The target was a DUF4406 domain-containing protein.

Target sequence: MTDKPLLILIAGPYRSGAGGDPRAMAANLARLEAAAWPVFAAGHLPVIGEWVALPVLRSAGAGPTDPLADRVLYPTADRLLAHCDAVLRLPGDSAGADQDVATARRRGLPVYRDPAEIPRRTPQETA

Starting minibinder: SYRDRILEAFGDEELADRLAEALGDEDDEFGRMFISRMSLLYDEIKELVEELGLSDEAARRVAREFFAIMLEQARRYREILERRRRQ

Modelled complex:
Amino acid sequence: MTDKPLLILIAGPYRSGAGGDPRAMAANLARLEAAAWPVFAAGHLPVIGEWVALPVLRSAGAGPTDPLADRVLYPTADRLLAHCDAVLRLPGDSAGADQDVATARRRGLPVYRDPAEIPRRTPQETA
Amino acid sequence: SYRDRILEAFGDEELADRLAEALGDEDDEFGRMFISRMSLLYDEIKELVEELGLSDEAARRVAREFFAIMLEQARRYREILERRRRQ
Repeated sequence: MTDKPLLILIAGPYRSGAGGDPRAMAANLARLEAAAWPVFAAGHLPVIGEWVALPVLRSAGAGPTDPLADRVLYPTADRLLAHCDAVLRLPGDSAGADQDVATARRRGLPVYRDPAEIPRRTPQETA
Repeated sequence: SYRDRILEAFGDEELADRLAEALGDEDDEFGRMFISRMSLLYDEIKELVEELGLSDEAARRVAREFFAIMLEQARRYREILERRRRQ
């Protein structure tokens, strides 16, 4: 329980299980983004690695199925996580999300599996 | 002001205007955390972009897109809090 807002990395499948299908990857991203709402509702700030990595890939003239994608997606998540206070791990097979969880646990950070587990922060109101 | 702090940190007037508008006028713990953490993440974006041989302009474009997403989420959060206070 904390009265401070937390920065929480939402980790889960993006490319995993999509078979290179842009629509399947978009659906995975939408599921990651849908989890951002409960994080905000608990009073915290969510981040998703793809919010940074995809613009980076586009700037390099590449997409998520390009050979370059592994060299962008994984380091991006790692760099963001260095500044996060917790991880929310959504269901589904993902080597990248498993790596994020492992890193978080090595640093002693909480790993939540359900948004309901996230400690609620009540923003202060003037009495 | 948030605008002045954002402009100082990022050196981008368009970004500073948009972030300040979304965060509003109240100096609260959430807004302070947002600016502080986004400044650190901006440094990470610059390093990542540099390692890939991309330009500083690319780093600014990436940061603008990322922060725009974050600000939309922050705006929705503030709307929820306002509704809860009225109930």

All structures and outcomes were computed predictions, with no laboratory measurement behind them.

The first design, M33Y/R37I, ranked worse than the starting binder, which remained the template. Y33 touched the same target residues as methionine, P5 and L45. I37 lay against target F40 and L45, but gave up arginine's contact with target L7, salt bridge to D85 and hydrogen bond to the H83 backbone. The pose also shifted, so neither edit could be blamed alone.

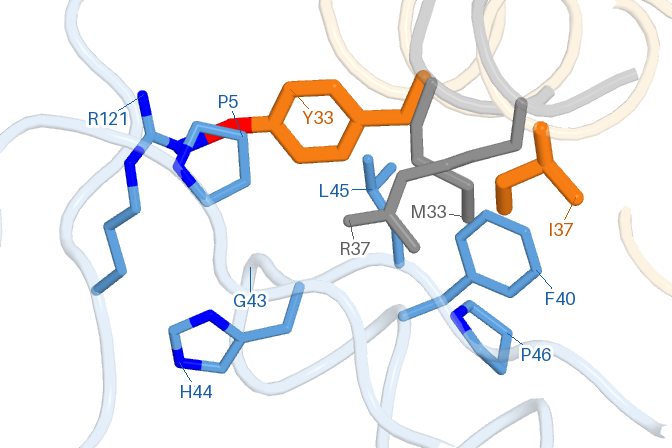
R37I and M33Y near target P5, F40 and L45, with the old binder overlaid on the new pose (old side chains gray, new orange, target blue). Only one of the repeated predictions is pictured each time, with dashes for its possible hydrogen bonds; the text goes by what most predictions agree on, which may be fewer bonds.

L40N/L52K was predicted to weaken binding greatly. Binder position 40 lost its contact with target H83, while K52 traded packing against target V72 for a hydrogen bond to the R71 backbone. That bond probably could not repay the loss of two nonpolar contacts.

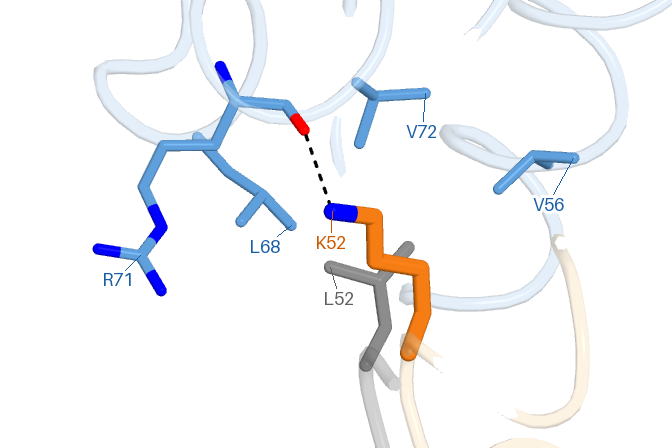
L52K beside target V56, L68, R71 and V72.

Computed binding hardly moved with L81H/R85E, and the template was kept. H81 dropped the leucine's contact with target P123, apparently a dispensable one, and binder position 85 stayed clear of the target with either charge.

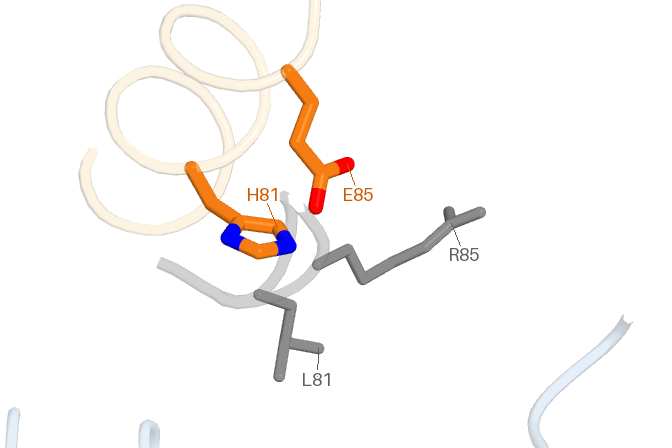
L81H and R85E, with the old binder overlaid on the new pose and no target residue near enough to draw.

M33F/E79A ranked better and became the template. In the binder's third helix, F33 retained methionine's contacts with target P5 and L45 and extended to L6 and L7, suggesting that a broad, nonpolar ring suited this patch. Binder position 79 made no stable contact before or after, making F33 the likelier contributor, though it was not tested alone. The gain came even as binder R37 lost its polar links to target H83 and D85.

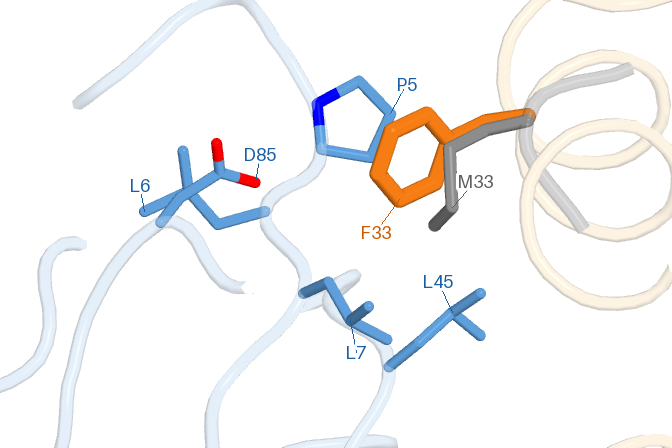
M33F among target P5, L6, L7, L45 and D85.

The edits M70F/Y77F, in the fourth helix, were computed to be unfavorable. F70 still met target F40 and W51 but exchanged L45 for P46, and F77, lacking tyrosine's hydroxyl, kept target F40 and A41 but lost W37. A rigid ring may have fitted position 70 less well than flexible methionine.

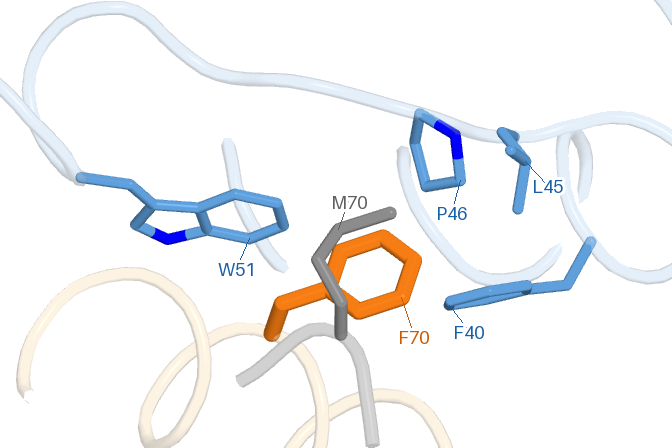
M70F with target F40, L45, P46 and W51.

With E29D/R37E, computed binding went down. Binder E29 had rested on target P5 and formed a salt bridge with R121, whereas the shorter aspartate only grazed them. E37 likewise gave up arginine's packing against target L7 and L45, and its negative charge may have been unwelcome near target D85.

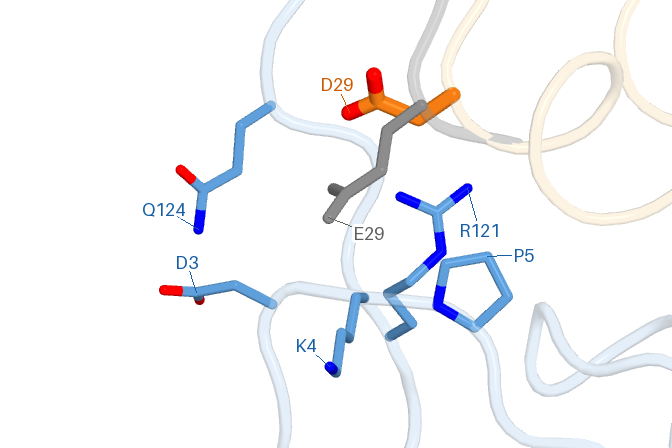
E29D near target K4, P5 and R121.

E29N/E44D also ranked worse. Uncharged N29 forfeited the salt bridge to target R121. D44 kept a hydrogen bond to target H83 but lost its packing there and its salt bridge to R79. At both binder positions, glutamate's reach seemed useful for pairing with an arginine.

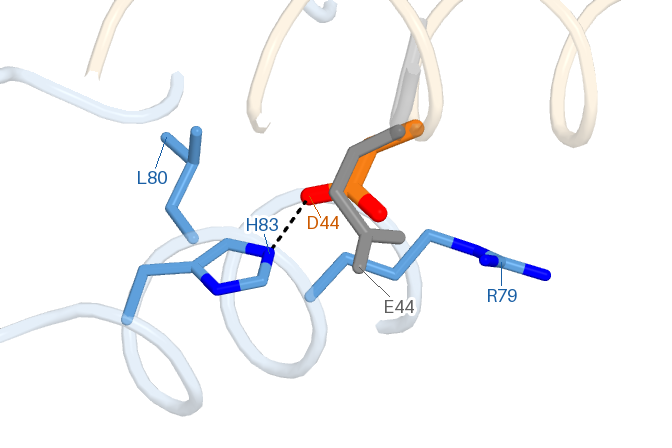
E44D beside target R79, L80 and H83.

L48F/R61E was predicted to be deleterious. Binder L48 had lain against target V56, T76 and R79; phenylalanine kept R79 but otherwise moved to V72 and P75, while binder L52 lost its contact with target V72. The larger ring may have crowded its neighbors. E61 merely brushed target S59.

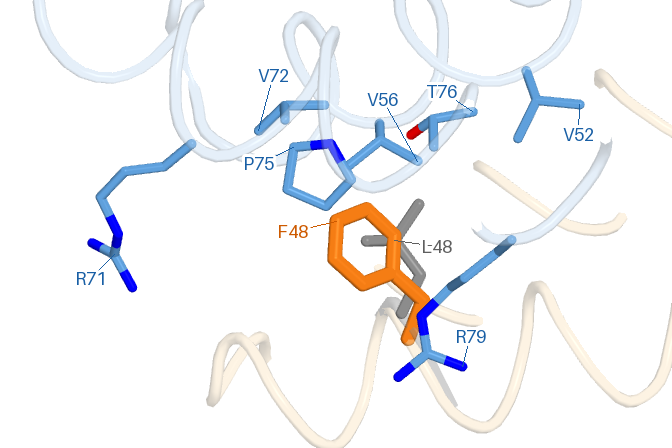
L48F among target V56, V72, P75, T76 and R79.

M38F/V62A was predicted to strengthen binding and was adopted as the template. Binder M38 had scarcely reached target L45, but F38 settled against it, adding another ring to that hydrophobic patch. A62 kept target P55 and released V56. Binder F30 also gained target P5 and H44, so the smaller residue may have let the helices reseat, although the two effects were not separated.

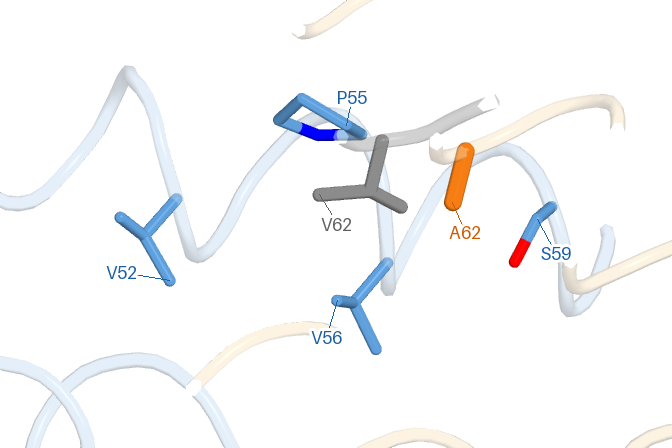
V62A near target V52, P55, V56 and S59.

Computed binding fell sharply with Y77A/I80A. Binder I80 had covered target W37 and A41, and alanine reached neither. A77 still touched target F40 and picked up W37, but two methyl groups presumably buried far less of this aromatic surface than the original side chains.

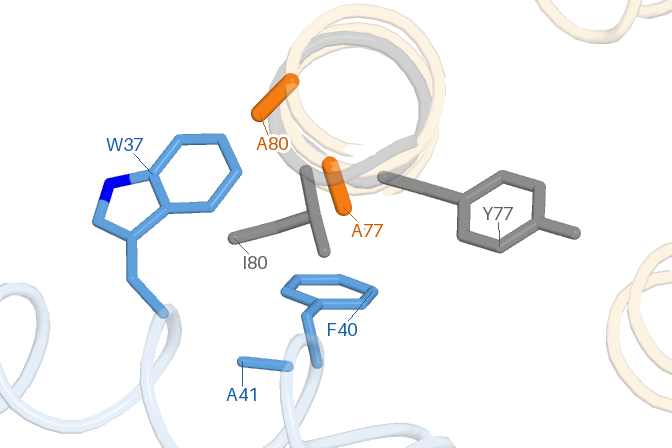
I80A and Y77A facing target W37, F40 and A41.

E51D/R76K was predicted to be neutral and was not carried forward. D51 preserved the salt bridge to target R79. K76 preserved the one to target E33 and the packing against W37 and F40, losing only A36. Both sites appeared to tolerate another residue of the same charge.

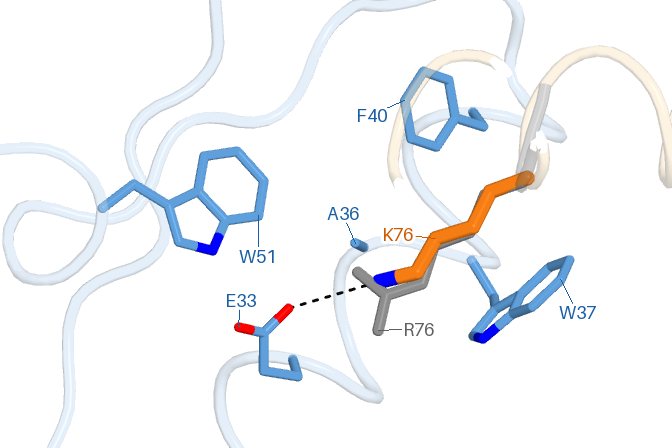
R76K with target E33, A36, W37 and F40.

S36R/R37K ranked about level with the template, which again stayed in place. Binder position 36 had no lasting target contact with either residue. K37 lay along target L7 and L45 as arginine had, and added a hydrogen bond to the H83 backbone. Unlike isoleucine and glutamate, lysine offered a similar long stem and positive tip, which may explain the tolerance.

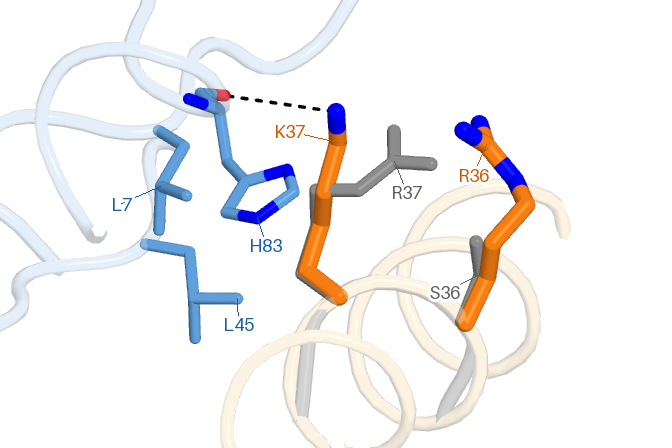
R37K and S36R near target L7, L45 and H83.

F33E/F34M was computed to be strongly unfavorable. Glutamate at binder position 33 held only target P5, abandoning L6, L7 and L45, while M34 maintained contact with L45. Placing a charge on this nonpolar patch was the probable cost, and binder R37's restored links to target H83 and D85 did not offset it.

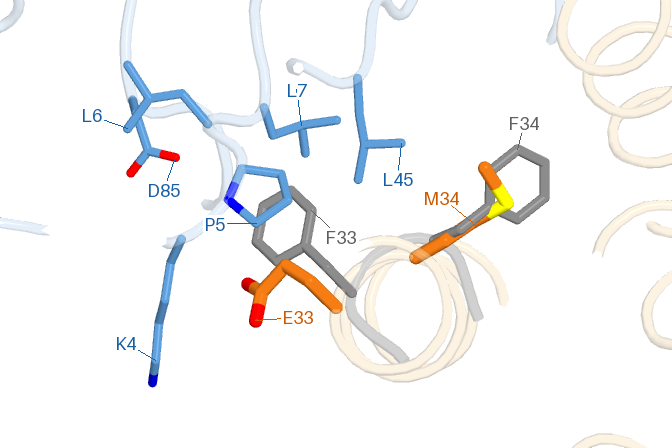
F33E and F34M beside target P5, L6, L7 and L45.

L40I/A58L ranked far worse. I40 still touched target H83 and L58 still touched target S59, so the direct contacts did not explain the drop. Nearby, binder I45, L48 and L54 each lost a target contact while other residues gained some, perhaps reflecting rearrangement around the bulkier L58.

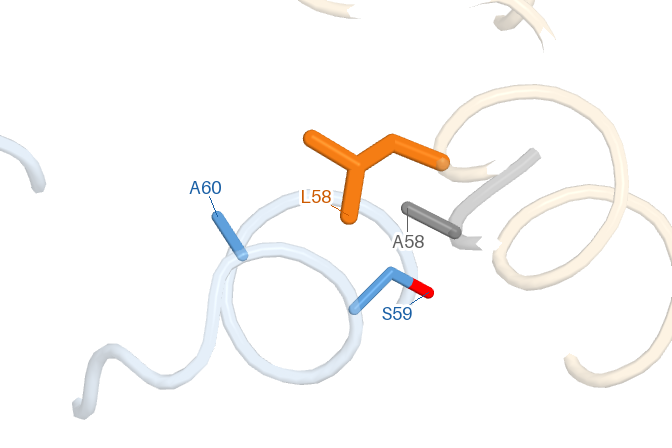
A58L next to target S59 and A60.

A large loss in computed binding followed L48K/Q73E. K48 kept target V56 but no longer met R79, whose positive charge may have repelled it. E73 retained glutamine's contacts with target F40 and W51, but set a negative charge against those rings. Binder R76 also lost its salt bridge to target E33.

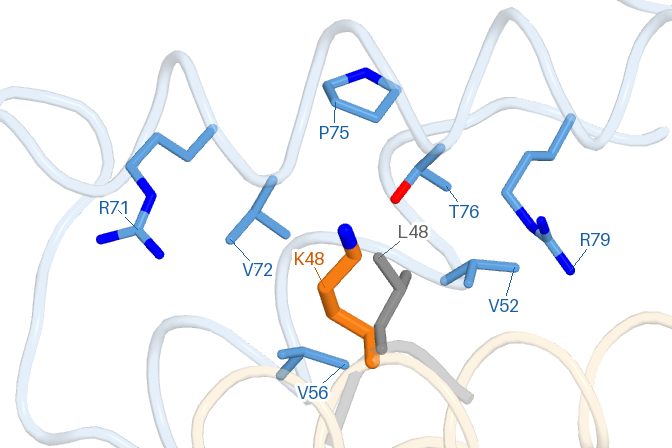
L48K among target V52, V56, T76 and R79.

R76Y/Y77L was predicted to be highly deleterious. Y76 touched only target W37, surrendering A36, F40 and the salt bridge to E33, while L77 still met target F40. Since lysine had been tolerated at binder position 76, the missing positive charge was a plausible cause, though losing the ring at 77 may have contributed.

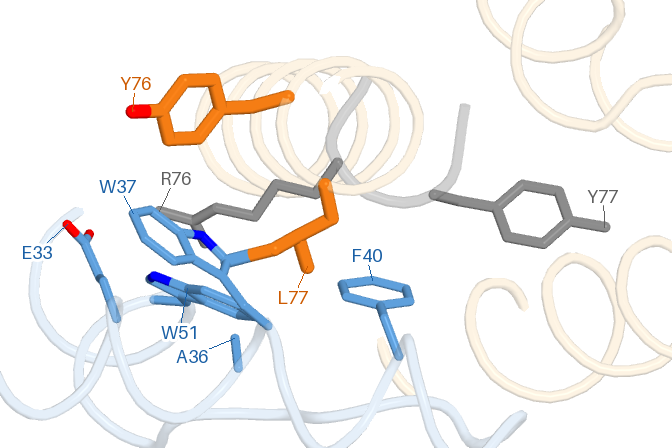
R76Y and Y77L facing target E33, A36, W37 and F40.

The best design overall carried M33F/M38F/V62A/E79A. It ranked far better than the starting binder, and its interface was predicted with confidence.

Final sequence: SYRDRILEAFGDEELADRLAEALGDEDDEFGRFFISRFSLLYDEIKELVEELGLSDEAARRAAREFFAIMLEQARRYRAILERRRRQ

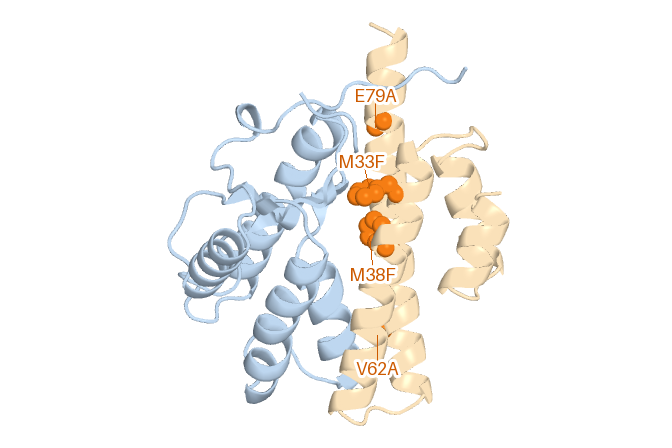
The final complex, with the target pale blue, the binder pale orange and side chains that differ from the start as orange spheres.

Although every edit was tested in a pair, the predictions favored a consistent arrangement. The target's patch of P5, L6, L7 and L45 was best served by nonpolar rings, with phenylalanines at binder positions 30, 33, 34 and 38 and a long, positive side chain at 37. Binder L41, I45 and L48 covered the target surface around V52, V56 and L80, while Y77 and I80 supplied bulk against target W37, F40 and A41. Around these patches, the predictions favored complementary charges: binder glutamates at 29 and 44 for target R121 and R79, either acidic residue at 51 for R79, and arginine or lysine at 76 for target E33. The best design also kept leucine at binder position 40 and had alanines at 58 and 62. The predictions argued against charges at binder positions 33, 48, 52 and 73, shortened side chains at 29, 44, 77 and 80, and added bulk at 48, 58 and 70.